# Nanobody swaps against a Bifidobacterium ABC transporter

The target is an ABC transporter from Bifidobacterium, possibly one domain of it.

Target sequence: MISKIALISERSMRDLVYADDGSGESNIDFLFNMQTPEGRPWPHELTVHVEIRPEKAPNDSEPVFSADVCYAVAFSGEKVSDKLTPEMLADLWPYVRPELVVQLRRYDLSSAILPLSIGFEAGGHR

Starting nanobody, numbered sequentially along the chain: QVQLQESGGGLVQPGGSLRLSCAASGRTPSTSSMSWFRQAPGKEREFVAVALLGTNVRFYADSVQGRFTVSRDDAKNTVYLQMNSLKPEDTAVYYCAISFSGIPGGDYDYWGQGTQVTVSS

A model of the two together, with the target as the first chain:
Amino acid sequence: MISKIALISERSMRDLVYADDGSGESNIDFLFNMQTPEGRPWPHELTVHVEIRPEKAPNDSEPVFSADVCYAVAFSGEKVSDKLTPEMLADLWPYVRPELVVQLRRYDLSSAILPLSIGFEAGGHR
Amino acid sequence: QVQLQESGGGLVQPGGSLRLSCAASGRTPSTSSMSWFRQAPGKEREFVAVALLGTNVRFYADSVQGRFTVSRDDAKNTVYLQMNSLKPEDTAVYYCAISFSGIPGGDYDYWGQGTQVTVSS
């Protein structure tokens, strides 16, 4: 369970062609990296990297939107790992999604591509 | 009842590429996710990538950044793992898993039997 989380840095960029591509669907790729750096005040630092590309674009093409958001994170409980687990991802998403919404809005982009929840059904159960 | 069938594993040289497939037979909810995991000898199974069916959302572990791409064909209930720039440390049995709750972080409802990937000269 997350006991503390704080945003420590952010960056983002948008290629203007994104809105001009207008008619196609886009893919969104997330990369989560969790580290345990020495000499830092909190036990973990999480970097979330995001890239958006048109659905038909080559996978190695430049993204039309990208963002990095970095958090300091602490967990309560016995199992603390440097490797991201599915459970950690689900716990982190409610903190990550709002920041990504803010980043997209800065560029006048819709946040509809972001899933509302990760790791459980929003209307169902656990 | 859902069955998962992996294919595409094999022996490849370092720097090479392989494409794994995982086809789901049977009916799956539109909120399903299909994940790739791998397990090397003597190590814990680790998450590789996931595709959320019915969406364009994909997640990746840091260890495969920029080298692996997960994609899907929703009409066939199939996901693919394109593995490029393969390294000896990618040698593992690769498993496909499906979660009907949709997104990774819950219990997986079904697992495939795995396909071996060996990266060696």
């Amino acid at each position: 369970m997350i006991s503390k989380i704080a945003l420590i840095s952010e960056r983002s960029m948008r290629d203007l062609v994104y809105a001009d591509d207008g008619s196609g669907e886009s893919n969104i790729d997330f990369l989560f990296n969790m580290q345990t750096p020495e000499g830092r005040p909190w036990p973990h630092e999480l970097t979330v990297h995001v890239e958006i590309r048109p659905e038909k674009a080559p996978n190695d093409s430049e993204p039309v939107f990208s963002a990095d958001v970095c958090y300091a994170v602490a967990f309560s409980g016995e199992k603390v790992s440097d490797k991201l687990t599915p459970e950690m991802l689900a716990d982190l998403w409610p903190y990550v999604r709002p920041e990504l919404v803010v980043q997209l809005r800065r560029y006048d982009l819709s946040s509809a591509i972001l899933p509302l929840s990760i790791g459980f059904e929003a209307g169902g159960h656990r | 009842q859902v069955q998962l069938q992996e294919s595409g594993g094999g022996l490849v040289q370092p720097g090479g590429s392989l494409r794994l497939s995982c086809a789901a037979s049977g009916r799956t909810p539109s909120t399903s996710s299909m994940s790739w995991f791998r397990q090397a000898p003597g190590k814990e199974r680790e998450f590789v990538a996931v595709a959320l069916l019915g969406t364009n959302v994909r997640f990746y572990a840091d260890s495969v950044q920029g080298r692996f791409t997960v994609s899907r064909d929703d009409a066939k209930n199939t996901v693919y793992l394109q593995m490029n720039s393969l390294k000896p440390e990618d040698t593992a049995v690769y498993y496909c898993a499906i979660s009907f709750s949709g997104i990774p972080g819950g219990d997986y409802d079904y697992w495939g039997q795995g396909t071996q990937v060996t990266v060696s000269s």

Structures and outcomes alike are computed, and no laboratory measurement stands behind them.

## S101T and P104G

Both swaps lie in CDR3 of the starting nanobody, which serves here as the parent sequence, the best design so far. Ser101 sits lightly against the target's Gly119 and Glu121, and Pro104 makes only slight contact with Pro86, Ala90, Ile118 and Gly119. According to the prediction, S101T with P104G makes the binder far better at holding the target. Thr101 now forms a backbone-to-backbone hydrogen bond with Phe120, while Gly104 stays in light contact near Pro86, Glu87 and Ala90. Elsewhere, the binder's Phe47 reaches Pro86, Leu52 reaches Ile118 and Phe59 reaches Trp93. Glycine is more flexible than proline, which may let the loop settle closer, but the two swaps are not separated. Both are carried forward.

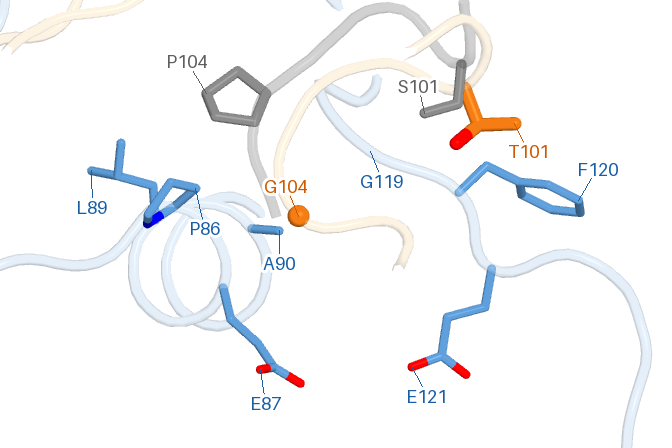
Close-up of S101T and P104G, with the old side chains in gray, the new ones in orange and target residues including Pro86, Ala90, Gly119 and Phe120 in blue. These views use one predicted model apiece and draw its polar contacts as dashes; the text follows the consensus of the predictions, so the two can differ.

## T101V and G102P

These CDR3 swaps are neighbors. In the parent sequence, Thr101 holds its backbone hydrogen bond with the target's Phe120, and Gly102 lightly touches Ile118 and Gly119. The predicted affinity of the T101V and G102P variant, set against the parent sequence, comes out far behind. Val101 keeps only loose contact with Phe120 and Glu121, without the hydrogen bond, and Pro102 only grazes Gly119. The binder's Ile103 also loses Leu89. Proline is bulkier and stiffer than glycine, which may disturb the loop, though either swap could be responsible. Neither is kept.

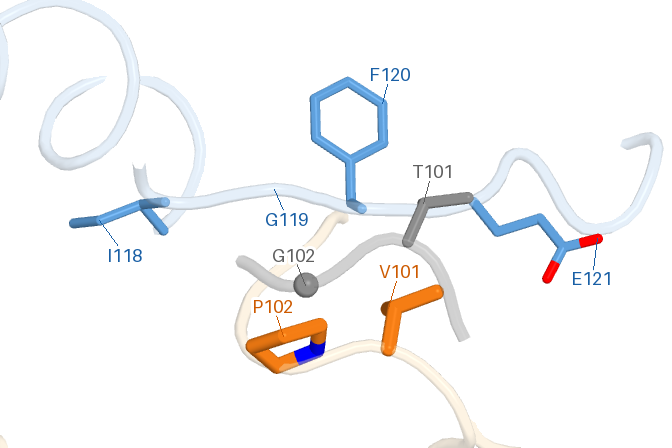
Close-up of T101V and G102P beside the target's Ile118, Gly119, Phe120 and Glu121.

## G105M and Y108V

Both positions are in CDR3, at the edge of the interface: Gly105 has slight contact with the target's Phe120, and Tyr108 with Pro86. Should G105M and Y108V be adopted, the target is expected to be held more weakly. Met105 gains a hydrogen bond from its backbone to Glu87, but Val108 has no lasting contact. Leu52 loses Ile118, and the backbone hydrogen bonds of Thr101 to Phe120 and Ile103 to Ile118 disappear. The larger side chain at 105 may push the loop out of place, but the pair cannot be untangled. The parent sequence is unchanged.

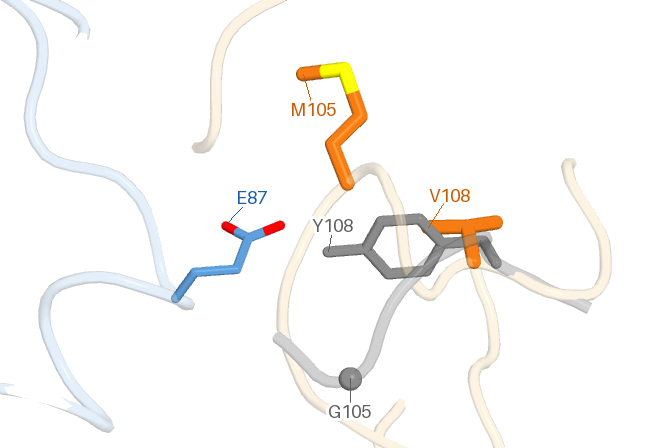
Close-up of G105M and Y108V near the target's Glu87, with the old binder laid onto the new pose.

## G102D

Gly102, in CDR3, rests lightly against the target's Ile118 and Gly119. For the G102D variant, predicted affinity for the target relative to the parent sequence falls sharply. Asp102 actually makes fuller contact, with Gly119 and Phe120. Around it, however, Asn56 loses Asn27, Thr101 loses its backbone hydrogen bond with Phe120, and Ile103 loses Leu89. A likely reading is that any side chain here takes up room the loop needs, so local contact is gained at the expense of the neighbors. Gly102 stays.

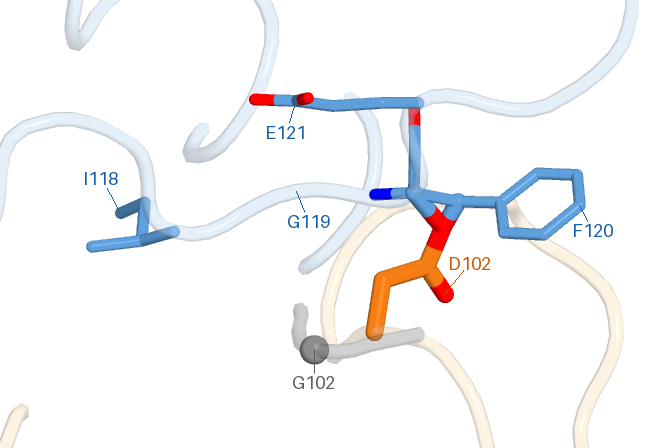
Close-up of G102D beside the target's Ile118, Gly119, Phe120 and Glu121.

## N56F and G105D

Asn56, in CDR2, uses its side chain to hydrogen-bond to the backbone of the target's Ser26. It also lies against Ser26 and Asn27 and pairs backbone to backbone with Ile28. Gly105, in CDR3, has light contact with Phe120. According to the prediction, N56F with G105D makes the binder far worse at holding the target. The model settles on no reliable arrangement, so new contacts cannot be read. Phenylalanine's side chain cannot form asparagine's hydrogen bond, a plausible part of the loss, but G105D may contribute too. Both swaps are dropped.

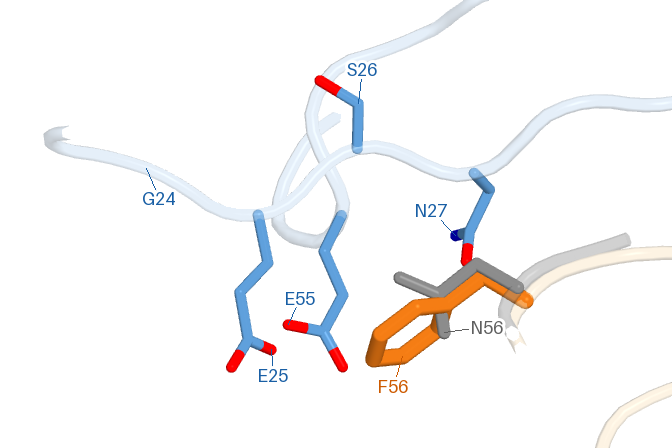
Close-up of N56F with the target's Gly24, Glu25, Ser26, Asn27 and Glu55.

## I103L

Ile103, in CDR3, nestles against the target's Pro86, Leu89 and Ile118, and shares a backbone-to-backbone hydrogen bond with Ile118. The affinity of the I103L variant, set against the parent sequence, is predicted to come out behind. Leu103 still meets Leu89 and Ile118 but loses Pro86 and the backbone hydrogen bond. Leucine is just as greasy and about as large, so the difference probably lies in where the side chain branches. Ile103 is retained.

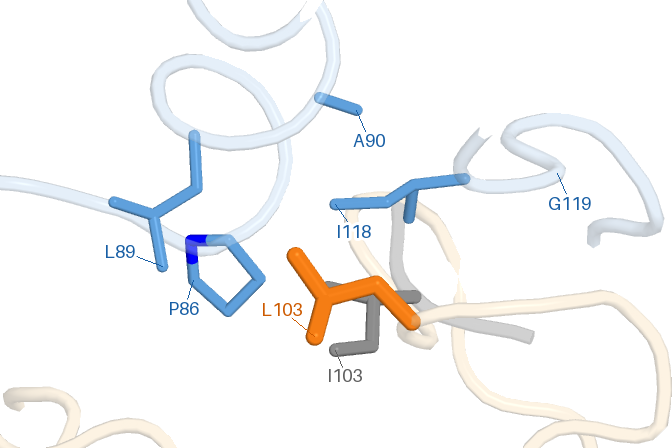
Close-up of I103L with the target's Pro86, Leu89, Ala90, Ile118 and Gly119.

## G102Y

This swap returns to Gly102 in CDR3, with its slight contact to the target's Ile118 and Gly119. Should G102Y be adopted, the target is predicted to be held much more weakly. Tyr102 lies against Phe120, yet Ile103 loses both Leu89 and its backbone hydrogen bond with Ile118. As with aspartate, the new side chain finds a partner while its neighbor suffers, which suggests that bulk is the problem. Glycine remains at 102.

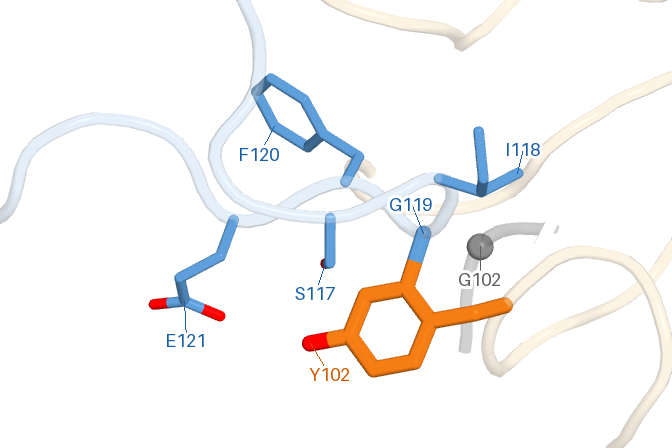
Close-up of G102Y with the target's Ser117, Ile118, Gly119, Phe120 and Glu121.

## L52I and G102L

Leu52, in CDR2, fits against the target's Pro115 and Ile118, while Gly102, in CDR3, lightly touches Ile118 and Gly119. For the L52I and G102L variant, predicted affinity for the target relative to the parent sequence falls by a wide margin. No dependable pose emerges, so the contacts cannot explain the loss directly. Added bulk at 102 is a reasonable suspect, but L52I has not been tested apart from it. Neither swap is adopted.

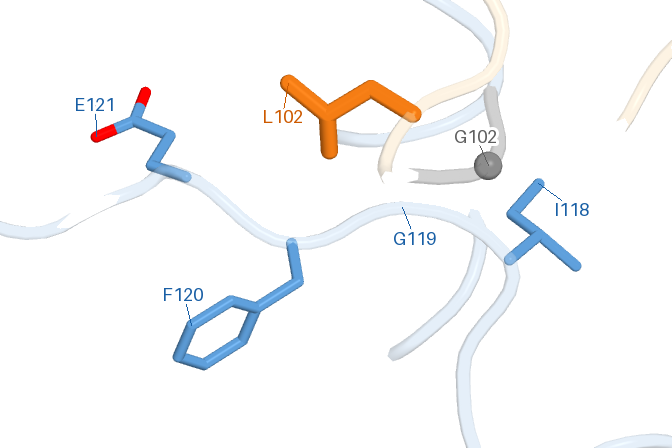
Close-up of G102L, laid onto the earlier design's pose, with the target's Ile118, Gly119, Phe120 and Glu121.

## N56F and R58K

Both residues are in CDR2. Asn56 hydrogen-bonds through its side chain to the backbone of the target's Ser26, touches Asn27 and pairs with the backbone of Ile28. Arg58 forms a salt bridge with Asp29, lies against Asn27 and makes backbone hydrogen bonds with Ile28 and Phe30. According to the prediction, N56F with R58K makes the binder far worse at holding the target. Again the model offers no trustworthy pose. Lysine keeps the positive charge, so the lost side-chain hydrogen bonding at 56 may matter more, but this pair cannot settle it. Asn56 and Arg58 stay.

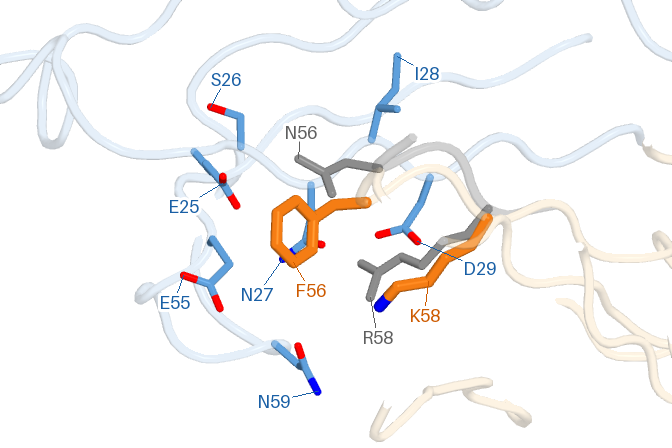
Close-up of N56F and R58K with target residues including Ser26, Asn27, Ile28 and Asp29.

## L52Y and I103G

Leu52 in CDR2 contacts the target's Pro115 and Ile118. Ile103 in CDR3 fits against Pro86, Leu89 and Ile118, with a backbone hydrogen bond to the last. The affinity of the L52Y and I103G variant, set against the parent sequence, is predicted to come out far behind. The binder moves on the target: Tyr52 has only faint contact with Ile118, and Gly103 has none that lasts. Also gone are Phe47's contact with Pro86, Tyr60's hydrogen bond to Asp29 and Thr101's to Phe120. Glycine has no side chain to fill the greasy site at 103, a likely contributor, though L52Y is not isolated. The parent sequence stands.

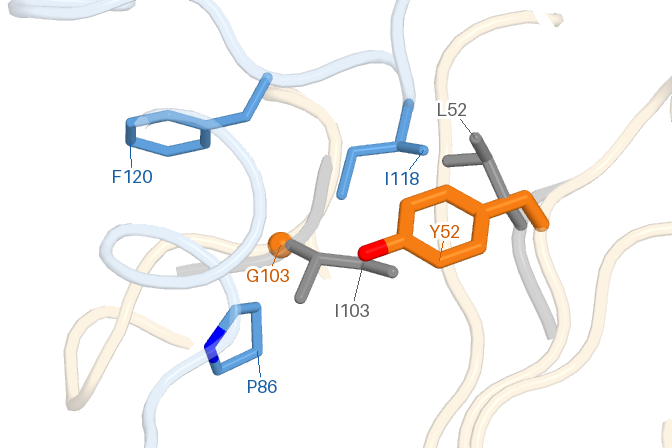
Close-up of L52Y and I103G with the target's Pro86, Ile118 and Phe120, with the old binder laid onto the new pose.

## R58T and F59Y

In CDR2, Arg58 pairs its charge with the target's Asp29, touches Asn27 and makes backbone hydrogen bonds with Ile28 and Phe30. Next to it, Phe59 sits among Phe30, Phe32, Leu89, Trp93 and Ile118. Should R58T and F59Y be adopted, the target is expected to be held far more weakly. No reliable pose is found. Threonine is uncharged and cannot replace the salt bridge, which may explain part of the drop; the share due to F59Y is unknown. Both swaps are set aside.

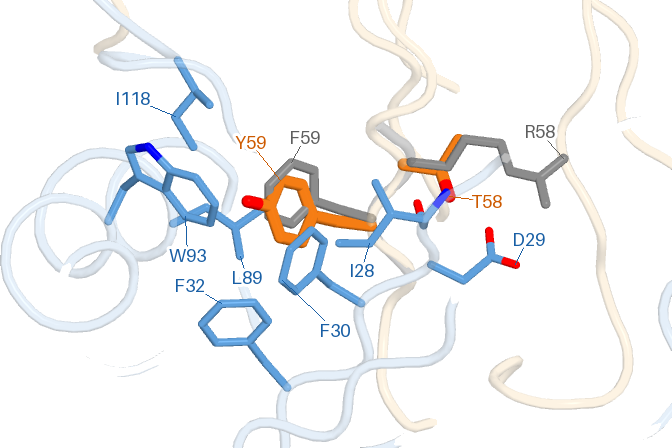
Close-up of R58T and F59Y, laid onto the earlier design's pose, with target residues including Asp29, Phe30, Leu89 and Trp93.

## T101R

Thr101, in CDR3, contributes a backbone-to-backbone hydrogen bond with the target's Phe120. For the T101R variant, predicted affinity for the target relative to the parent sequence rises. Arg101 keeps that hydrogen bond and adds contact with Glu121. The likely reason is charge, since a positive side chain now lies beside a negative one. Arg101 joins the parent sequence.

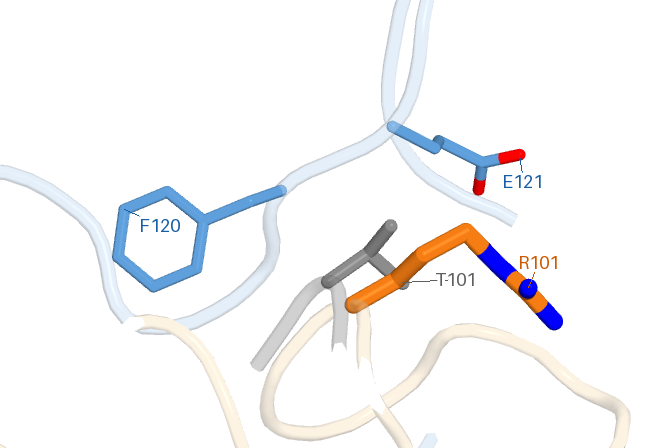
Close-up of T101R with the target's Phe120 and Glu121.

## F59N

Phe59, in CDR2, is surrounded by the target's Phe30, Phe32, Leu89, Trp93 and Ile118. According to the prediction, F59N makes the binder far worse at holding the target. The model gives no pose firm enough to read. Asparagine is smaller and polar, and so probably a poor match for this greasy, aromatic site. Phe59 is kept.

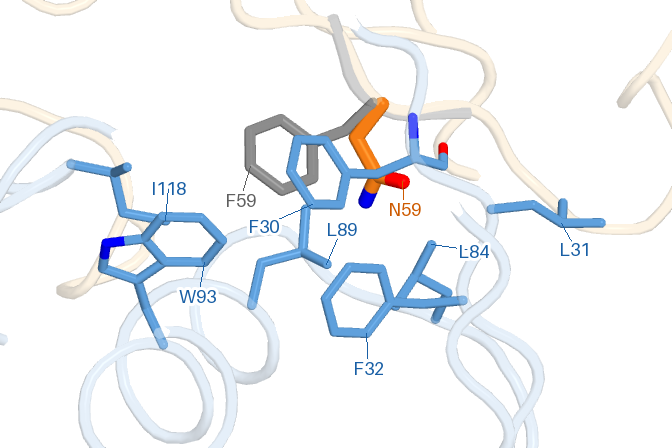
Close-up of F59N, laid onto the earlier design's pose, with target residues including Phe30, Phe32, Leu89 and Trp93.

## T31F

Thr31, in CDR1, lies against the target's Phe120. The affinity of the T31F variant, set against the parent sequence, is predicted to come out about even. Phe31 spreads over Ser117, Ile118 and Gly119 as well as Phe120. The larger aromatic surface explains the added contact, but nothing in the contacts shows why it brings no gain. Thr31 remains.

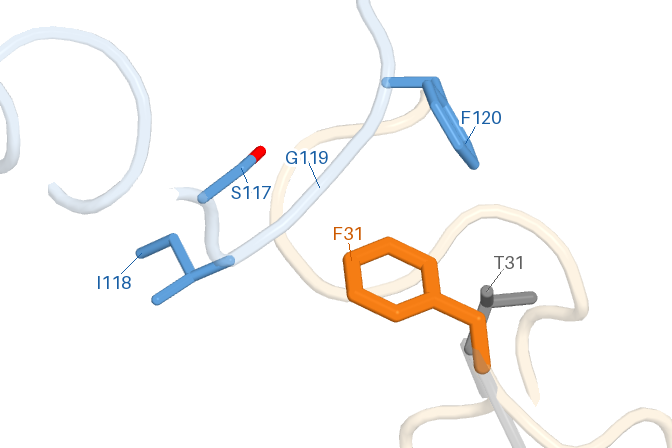
Close-up of T31F with the target's Ser117, Ile118, Gly119 and Phe120.

## F59M and G104D

Phe59 in CDR2 fills its site among the target's Phe30, Phe32, Leu89, Trp93 and Ile118, while Gly104 in CDR3 lightly touches Pro86, Glu87 and Ala90. Should F59M and G104D be adopted, the target is predicted to be held more weakly. The binder shifts. Met59 keeps most of its neighbors and adds Pro115 but loses Leu89, and Asp104 has no lasting contact. Framework residues Glu44, Arg45 and Glu46 gain Ser81, Pro86 and Lys83, while Thr31, Phe47 and Arg58 lose Phe120, Pro86 and Asn27. Asp104 would bring negative charge near Glu87, a possible handicap, but the swaps are not separated. Neither is carried forward.

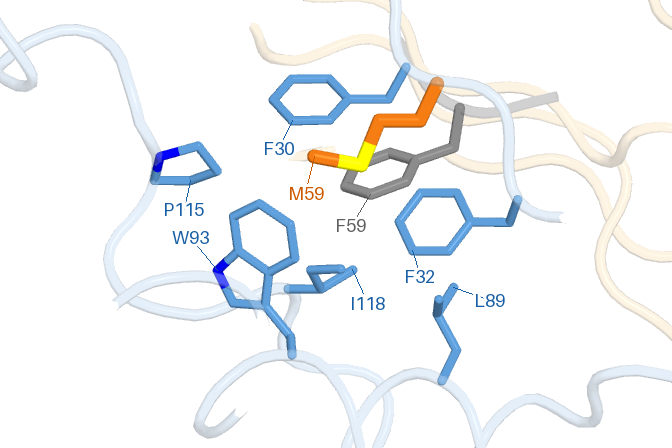
Close-up of F59M with target residues including Phe30, Phe32, Leu89 and Trp93.

## T28I and V57S

Thr28, in CDR1, has no lasting contact with the target, and Val57, in CDR2, lies against Ile28, Phe30 and Pro115. For the T28I and V57S variant, predicted affinity for the target relative to the parent sequence rises. Ile28 of the binder still touches nothing, and Ser57 keeps only Pro115. Tyr60 and Asp62 each gain a backbone-to-backbone hydrogen bond with Phe32, while Asp62 loses its hydrogen bond to Asn33 and Gln65 its contact with Leu31. The smaller serine may let this strand sit closer, but the contacts do not show which swap helps. Both are carried forward.

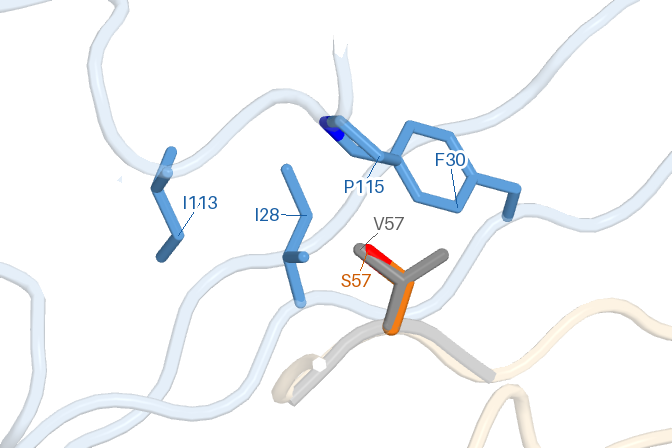
Close-up of V57S with the target's Ile28, Phe30, Ile113 and Pro115.

## The final design

The overall best design carries T28I, V57S, S101R and P104G relative to the start, and is predicted to bind far better than it.

Final sequence: QVQLQESGGGLVQPGGSLRLSCAASGRIPSTSSMSWFRQAPGKEREFVAVALLGTNSRFYADSVQGRFTVSRDDAKNTVYLQMNSLKPEDTAVYYCAISFRGIGGGDYDYWGQGTQVTVSS

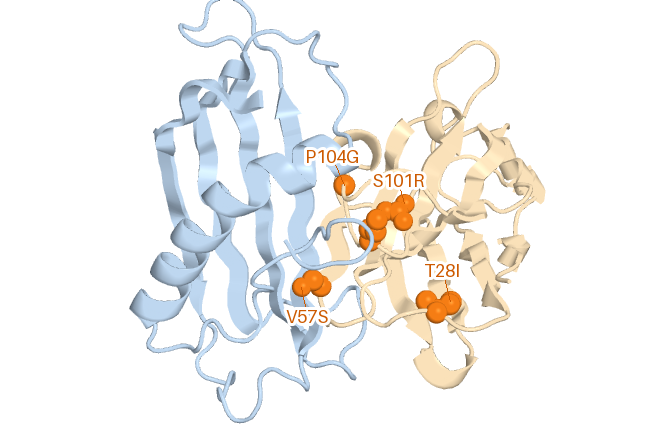
The whole final complex, with the target in pale blue, the binder in pale orange and the side chains that differ from the start as orange spheres.

## What this target wants from a binder

The predictions favor a greasy core flanked by polar and charged anchors. At 59, phenylalanine suits the site formed by Phe30, Phe32, Leu89, Trp93 and Ile118. Asparagine alone fails badly there, while tyrosine and methionine also lose, though only in company. At 103, isoleucine is favored against Pro86, Leu89 and Ile118; even leucine costs affinity. Leu52 adds greasy contact with Pro115 and Ile118, but its replacements were never tested alone.

Along the target's strand, Asn56 offers side-chain hydrogen bonds to the backbone, and Arg58 a salt bridge to Asp29. Keeping both is the cautious choice, since every swap at either came with another. At 101, arginine beside Glu121 is favored, with the backbone hydrogen bond to Phe120 preserved.

Position 102 is best left as glycine: aspartate and tyrosine each fail alone despite new contacts, and proline and leucine fail in pairs. Glycine at 104 and serine at 57 appear in improved designs, but their own shares are unproven. Position 31 tolerates phenylalanine without benefit. The broader caution is that extra contact at one residue does not pay, in these predictions, when its neighbors lose their hold.